Client: My target is restriction endonuclease subunit S from Kingella kingae, possibly just one domain of it: MENAFLASGGEFVQKKVGDIFQIETGSLVGTEKLTNGEIRRISAKNENNGIIGSFNTLNVEEARHFENFITVNFFGKAFYHPYQASVEMKVHVLKMKNHIFNKYTGLYLTALLDKRFSENYSYGSQLSSSKLKQHDFYIELPYQNNEIAFDYMERFVQQLRAERAQELRAERAQELRAFLKLSNLTDVNLSKDEENALAQLSGSLNWKEFRLDDLFNIATGRDVIIGK

The starting design is a 77-residue minibinder: MFYMMIIPNALFLFFKDEKLRKKYEKLLKEKGLDFETEDIVFEDTGETIYEIIIMGEDTEEVLKILLEIYKQVEKES

Co-folded model of the target and the binder:
Amino acid sequence: MENAFLASGGEFVQKKVGDIFQIETGSLVGTEKLTNGEIRRISAKNENNGIIGSFNTLNVEEARHFENFITVNFFGKAFYHPYQASVEMKVHVLKMKNHIFNKYTGLYLTALLDKRFSENYSYGSQLSSSKLKQHDFYIELPYQNNEIAFDYMERFVQQLRAERAQELRAERAQELRAFLKLSNLTDVNLSKDEENALAQLSGSLNWKEFRLDDLFNIATGRDVIIGK
Amino acid sequence: MFYMMIIPNALFLFFKDEKLRKKYEKLLKEKGLDFETEDIVFEDTGETIYEIIIMGEDTEEVLKILLEIYKQVEKES
């Protein structure tokens, strides 16, 4: 994939985050105004895709709503939101001027941003919107013909999907089914240990390096245990 | 059975059996989860792998729901 892209005149270019994205920030809403409803609300939480619940925020004057966007919170954690949501303070909303995210470009760019910023900030050293806009924060983007190669981002994610589908065709996925059956043999309901194993499985994705070959996915129980 | 791929903010399920995917679709809808479906056709053999894509949901919560669905499907078979 990457070699063909480079051979066709593609390149990877360091780009400043503040130059690539339009950046806004959510707003504070008092908890007494968050009545039950259908609109997800995103906070500076690093778990649960940042979601703290679903509320009737369209009726709240100070609430800020966005649709189909990436968040980077003040801890530097990035999430993709292909839906409408209201966004809390200290959560920064990233969109692009000349591109509407689809599921594949959204996921690709979220992984880039998460890798760049995650684990670099704390309550004592926060990632503010002004830092995100103004500082020399760079990400490496695929370019072709002097434009961002969004079709390369899509093909990259599609290739990962195709590789996993091929592994299932070759019956290499039997390990996950065996893992799930073993989880059921010890209890009618999930034990704490089984819940922890599932949480560890979902948390074992590692986005350390993700140019071409670095987009990880959970493949099988073998990959969870040994990293097959 | 199914194979699973998890990335931040998305969960992909892959099935060899279209009937099994349809059963999971029904049960996921009953749990109130939004999802998309796609088919992956391999041109060399004509074989199809059936996919469910769950985006923008809490991955751990989705995994709990998937385990509940898995248990239900295994009891019925």
């Amino acid at each position: 994939m990457e070699n063909a892209f480079l051979a066709s005149g593609g390149e990877f270019v360091q780009k400043k985050v503040g130059d690539i994205f339009q950046i806004e920030t959510g707003s504070l809403v008092g908890t007494e105004k968050l009545t039950n409803g259908e609109i997800r609300r995103i906070s500076a939480k690093n778990e649960n895709n940042g979601i703290i619940g679903s509320f009737n925020t369209l009726n709240v004057e100070e609430a800020r709503h966005f649709e189909n966007f990436i968040t980077v919170n003040f801890f530097g954690k990035a999430f993709y939101h292909p839906y409408q949501a209201s966004v809390e303070m200290k959560v920064h909303v990233l969109k692009m001027k000349n591109h509407i995210f689809n599921k594949y470009t959204g996921l690709y760019l979220t992984a880039l941003l998460d890798k760049r910023f995650s684990e670099n900030y704390s309550y004592g050293s926060q990632l503010s919107s002004s830092k995100l806009k103004q500082h020399d924060f760079y990400i490496e983007l695929p370019y072709q013909n002097n434009e961002i190669a969004f079709d390369y981002m899509e093909r990259f994610v599609q290739q990962l999907r195709a590789e996993r589908a091929q592994e299932l065709r070759a019956e290499r996925a039997q390990e996950l089914r065996a893992f799930l059956k073993l989880s059921n043999l010890t209890d009618v309901n999930l034990s704490k240990d089984e819940e922890n194993a599932l949480a560890q499985l979902s948390g074992s994705l590692n986005w350390k390096e993700f140019r071409l070959d670095d987009l990880f996915n959970i493949a099988t129980g073998r990959d969870v245990i040994i990293g097959k | 059975m199914f194979y699973m791929m998890i990335i931040p903010n998305a969960l992909f399920l892959f099935f060899k059996d279209e009937k099994l995917r349809k059963k999971y679709e029904k049960l996921l809808k009953e749990k109130g989860l939004d999802f998309e479906t796609e088919d992956i056709v391999f041109e060399d053999t004509g074989e199809t792998i059936y996919e469910i894509i769950i985006m923008g949901e809490d991955t751990e919560e989705v995994l709990k729901i998937l385990l509940e669905i898995y248990k239900q499907v295994e009891k019925e078979s």

How does it sit?

Consultant: All structures and binding outcomes here are computed, not measured. The binder lays its strands against the target's helical stretch from L160 to R169. Binder M5, F12, F14 and I49 supply hydrophobic contact, while E36, E38, D44, E47 and E51 form salt bridges among the target's K103, R161 and R169. Off to one side, binder M55 rests on target Y80 and P82.

Client: Would the binder bind better or worse after K16→E, T45→D and L67→I?

Consultant: Worse, the prediction says. Binder K16 and T45 both hydrogen-bond to target R169 beforehand, while L67 has no steady partner. The variant cannot be placed reliably, so its contacts are unknown and no single swap can be blamed. We keep the starting design.

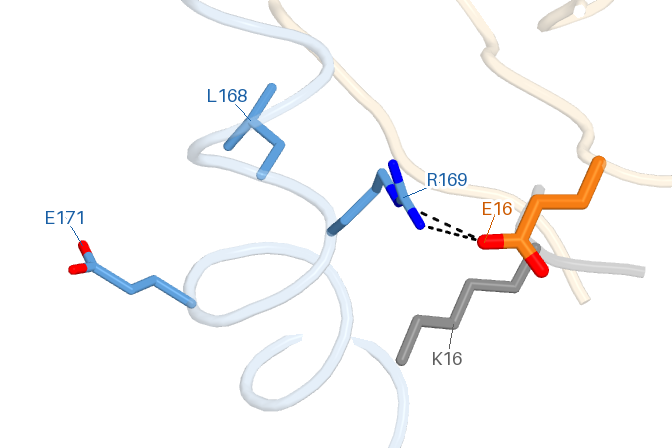
K16→E near target L168, R169 and E171, with the old side chain gray, the new one orange and the target's residues blue. The close-ups each come from a single predicted structure, whose polar contacts are dashed; the text goes by what most predictions agree on, which may be fewer bonds.

Client: How would M1→Y with F42→R change the interaction?

Consultant: It is predicted to weaken it. Binder M1 only grazes target L168, but F42 lies against A165, Q166 and R169. An arginine there might be repelled by R169, though the variant's placement is too uncertain to tell.

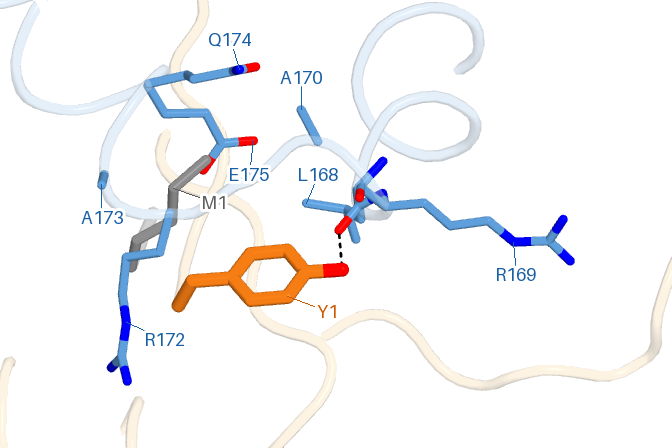
M1→Y with target L168, R169, R172 and A173.

Client: Summarise the binding consequence of E36→D with L63→T.

Consultant: Essentially unaltered binding is expected. The shorter aspartate still forms the salt bridge to target K103, suggesting that charge matters more than reach here. Binder position 63 has no consistent contact either way. Neither swap is kept.

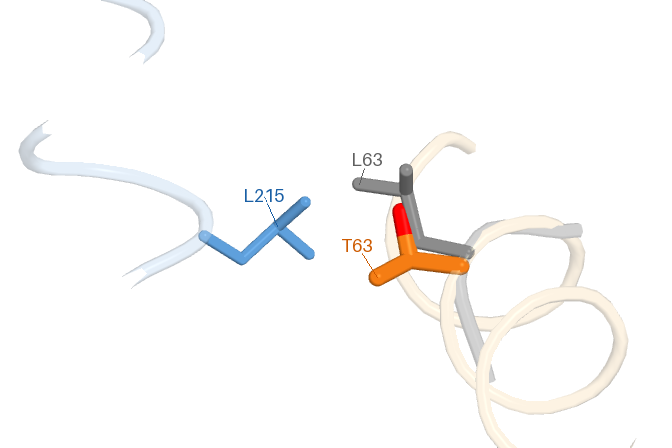
L63→T near target L215, with the old binder laid onto the new pose.

Client: Is binding preserved with A10→L and E61→D?

Consultant: No, predicted binding is reduced. Binder A10 sits against target L107, and E61 just brushes N48. Leucine may be too bulky for the alanine's space, but that is an inference, since no dependable arrangement emerges for the variant.

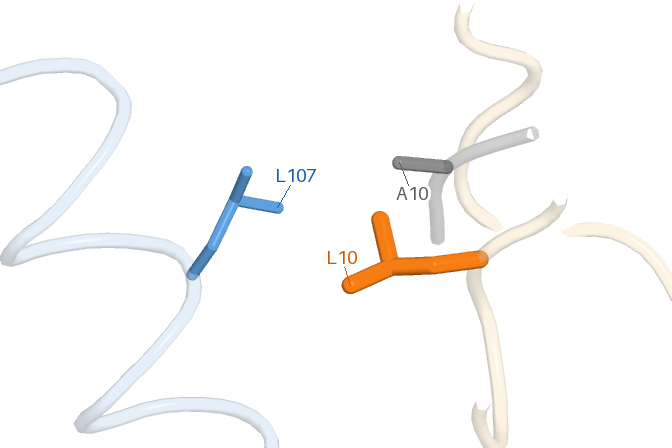
A10→L beside target L107.

Client: In the model, do P8→K, I53→L and L67→E tighten or loosen the complex?

Consultant: They tighten the modelled complex, making this the best design so far. Binder P8 lay against target W207. With the binder shifted, K8 meets T110, hydrogen-bonds to the backbone of A78 and forms a salt bridge with D114, despite the like charge of K77 nearby. Binder L53 settles against target K103, which isoleucine only skimmed. Position 67 still has no steady partner, and binder E38 loses its hydrogen bond to target Y104. The new contacts plausibly outweigh that loss, but the credit belongs to the set.

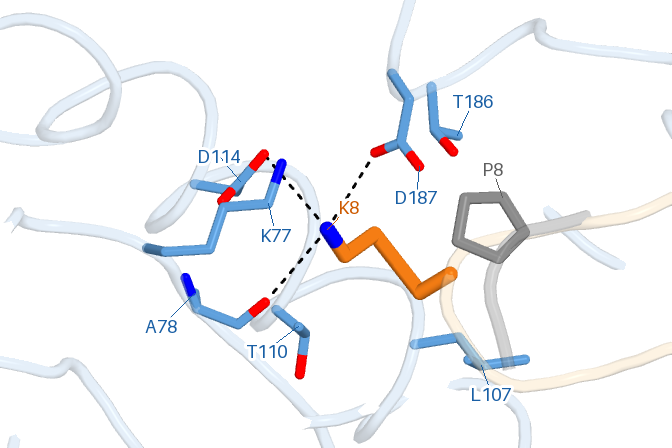
P8→K among target K77, A78, T110 and D114.

Client: From that design, would M5→D and E47→Q hurt how the binder sticks?

Consultant: Yes, they're predicted to hurt. Binder M5 covers target L160, R161 and R164. Aspartate gains a salt bridge to R164 and contact with W207, but lets go of L160 and R161. Binder Q47 still touches target R169, without the salt bridge. The binder shifts and picks up contacts elsewhere, yet these may not make up for the methionine's hydrophobic cover.

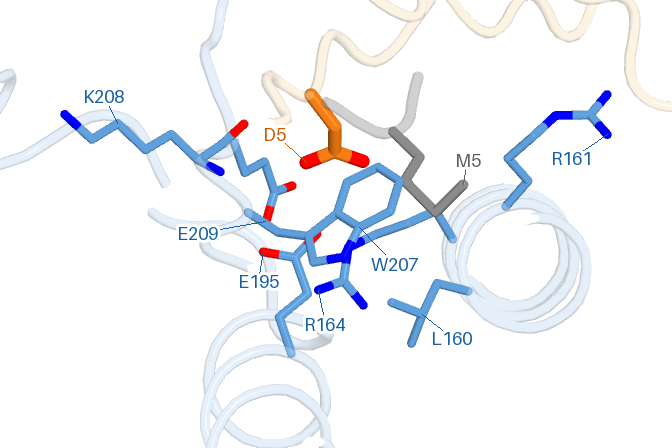
M5→D with target L160, R161, R164 and W207.

Client: Would binding be better or worse after Y3→K, F12→Q and M55→L?

Consultant: Far worse, by the prediction. In the best design so far, binder Y3 lies along target E167, L168 and E171, F12 against L107 and R161, and M55 against Y80, P82, K103 and L107. Losing both aromatic rings probably strips away useful hydrophobic surface, although the model cannot settle where this variant sits.

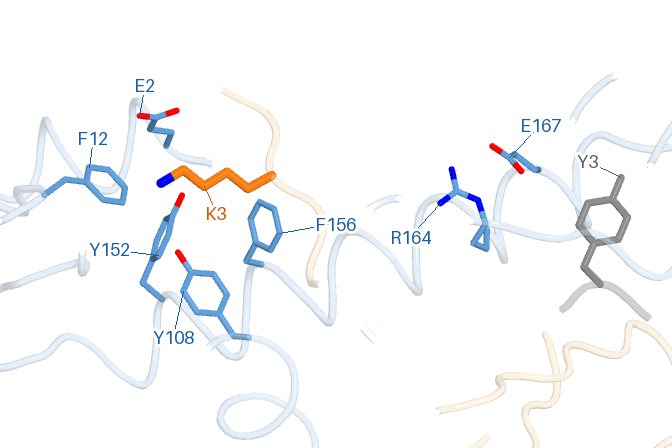
Y3→K near target Y108, F156, R164 and E167, with the variant laid onto the earlier design's pose.

Client: How would N9→K, E47→Q and M55→P change the interaction?

Consultant: They would weaken it greatly, the model predicts. Binder N9 touches target N49 and hydrogen-bonds to the backbone of Y80, a fit that the longer lysine may not reproduce. Q47 again removes the charge facing target R169, and proline at 55 could disturb the binder's strand because it lacks a backbone NH. Without a trustworthy placement, these remain possibilities.

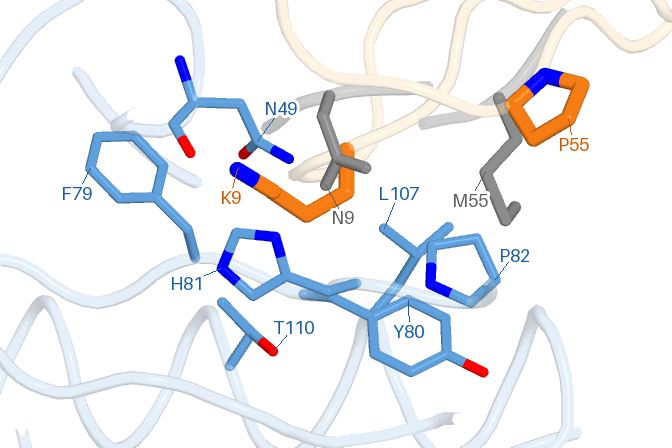
N9→K and M55→P near target N49, Y80, P82 and L107, with the variant laid onto the earlier design's pose.

Client: Summarise the binding consequence of M1→G with F12→Y.

Consultant: Sharply reduced binding is predicted. Binder M1 rests on target E171 and A173, whereas glycine hardly reaches L168. Binder Y12 keeps target R161 but loses L107, perhaps because its hydroxyl suits that greasy neighbour poorly. The binder moves, and its K16 gains a salt bridge to target E171, apparently too little to compensate.

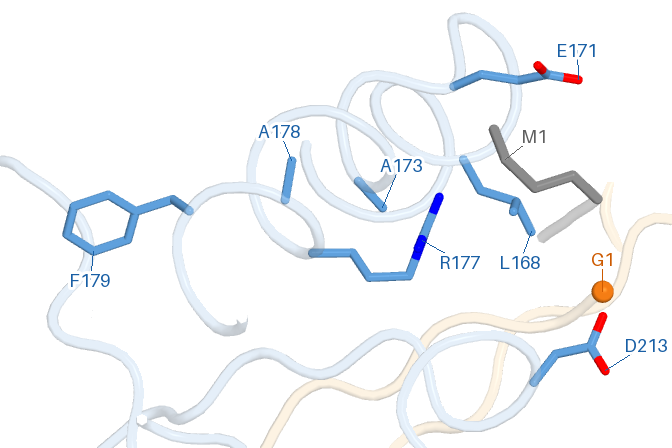
M1→G with target L168, E171 and A173.

Client: Is binding preserved with F42→L and E47→K?

Consultant: No, predicted binding falls steeply. Both binder positions touch target R169 beforehand. Lysine turns an attraction to that arginine into a likely repulsion, and leucine removes a flat ring from beside it. The variant finds no convincing position, so I can't separate those effects.

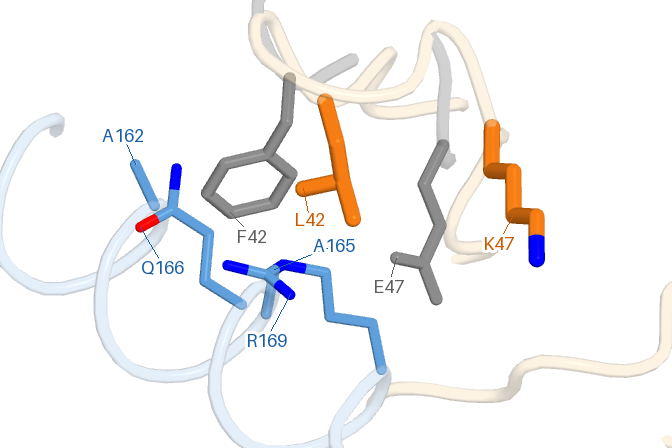
F42→L and E47→K beside target A165, Q166 and R169.

Client: Do K16→L and E57→L tighten or loosen the complex?

Consultant: They loosen the modelled complex. Binder K16 hydrogen-bonds to the backbone of target R169 and E171. Leucine touches L168 and R172, but its side chain cannot make such bonds. Binder L57 likewise gives up the salt bridge to target R40. As the binder shifts, its F14 and I40 leave target A165, and its I49 leaves L168. Polar side chains seem to suit these loop positions better.

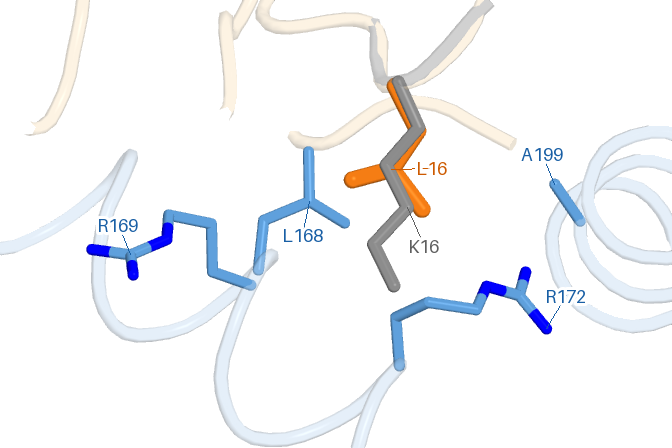
K16→L near target L168, R169 and R172, with the old binder laid onto the new pose.

Client: Would M4→L and A10→G hurt how the binder sticks?

Consultant: No, they're predicted to help, and this becomes the best design so far. Binder position 4 has no steady contact before or after, and G10 touches target L107 less than alanine did. In the shifted complex, binder D58 gains a hydrogen bond to the backbone of target N48, while binder F14 leaves A165. The contacts don't clearly explain the gain, though a preference for something small at 10 would also fit the leucine result.

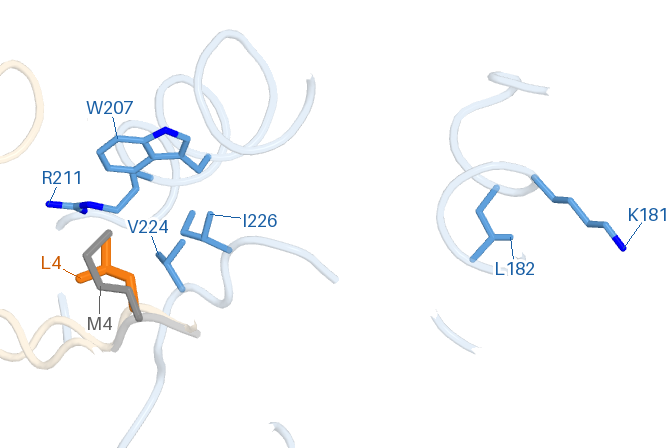
M4→L near target K181, L182 and W207.

Client: Building on that, would binding be better or worse after Y3→V, I6→Y and K16→F?

Consultant: Far worse is the prediction. Binder Y3 had contact with target E167 and L168 and a hydrogen bond to E171, while V3 merely grazes F210. Binder F16 trades target L168 and R169 for L185. Binder position 6, scarcely engaged before, now meets target R172, E175 and W207, with a hydrogen bond to E175. The binder sits differently altogether, suggesting that Y3 and K16 help hold it in place.

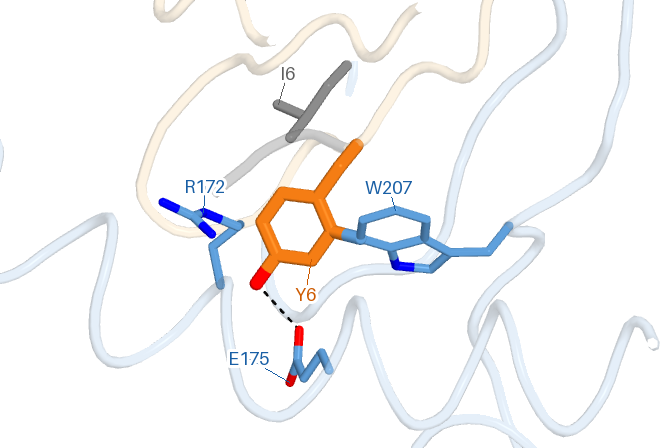
I6→Y with target R172, E175 and W207, with the old binder laid onto the new pose.

Client: How would M55→I, G56→S and Y70→F change the interaction?

Consultant: They are expected to strengthen it, and we carry them forward. Binder I55 keeps target Y80 and P82 but releases K103 and L107. S56 loses glycine's faint contacts, and F70 begins to brush target S202 and G203. The binder shifts, bringing its Y3 onto target R164 while losing N9's contact with target N49 and D58's hydrogen bond to N48. That leaves the gain unexplained. Isoleucine's branched side chain favors strands, which might distinguish it from leucine and proline at 55, but each came with other swaps.

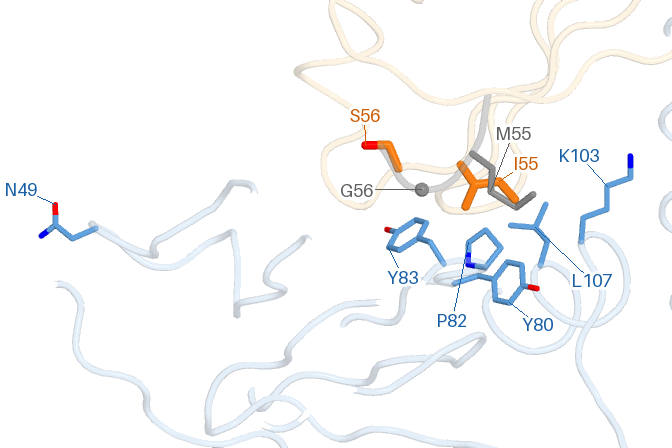
M55→I and G56→S near target N49, Y80, P82 and K103.

Client: Summarise the binding consequence of K8→G with F42→H.

Consultant: Enhanced binding is predicted, so both are kept. Binder G8 gives up lysine's bonds to target A78 and D114 and only skims the area around T110. Binder H42 stays against target R169 but leaves A165 and Q166. In the shifted complex, binder N9 rests against target Y80, while binder I40 meets R161 and hydrogen-bonds through its backbone to R169. Binder Y3 leaves target R164, and D44 and E47 lose their salt bridges to R169. Perhaps the smaller side chains let the binder settle more comfortably. Histidine also retains a ring at 42, unlike arginine or leucine.

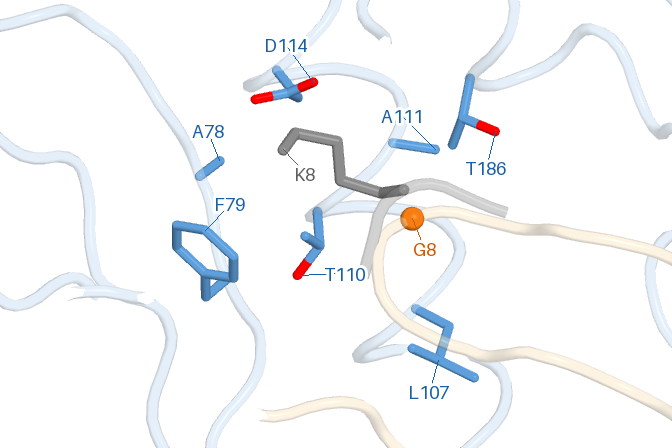
K8→G with target A78, L107, T110 and D114.

Client: Which design comes out best overall?

Consultant: The one from that step, with a confidently modelled interface and far better predicted binding than the start. It carries M4→L, P8→G, A10→G, F42→H, I53→L, M55→I, G56→S, L67→E and Y70→F.

Its sequence is: MFYLMIIGNGLFLFFKDEKLRKKYEKLLKEKGLDFETEDIVHEDTGETIYEILIISEDTEEVLKILEEIFKQVEKES

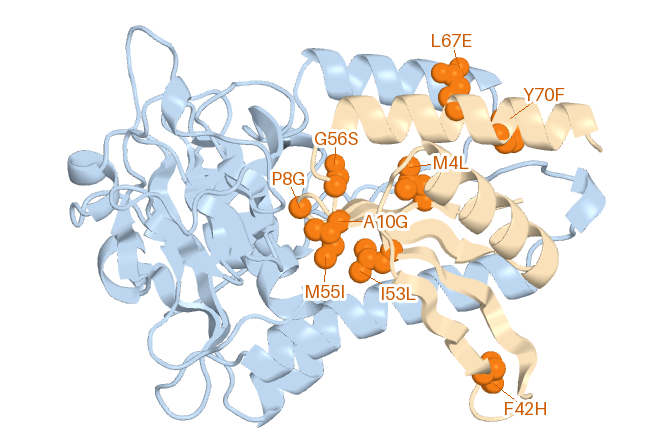
The whole final complex, with the target pale blue, the binder pale orange and side chains that differ from the start as orange spheres.

Client: So what does this target want from a binder?

Consultant: The predictions favor hydrophobic cover along target L160 to L168 and on L107, supplied by binder Y3, M5, I7, F12, F14, I40 and I49. Around that, they favor acids facing the target's positive charges: binder E36 and E38 at K103, E38 and E51 at R161, and D34 and E57 at R40. Binder K16 supplies hydrogen bonds to the target's backbone, H42 a ring beside R169, and N9 and I55 cover Y80.

In the final model, binder L4 also makes a backbone hydrogen bond with target K181, and binder L63, E67 and F70 lie along target A197 to L205. Glycine suits binder positions 8 and 10 there, and the salt bridges to target D114 and R169 appear dispensable.

Since every step combines swaps, the cautions are inferences. The predictions argue against bulk at binder position 10, positive charges at 42 or 47, an acid at 5, proline at 55, and replacing Y3, F12 or K16.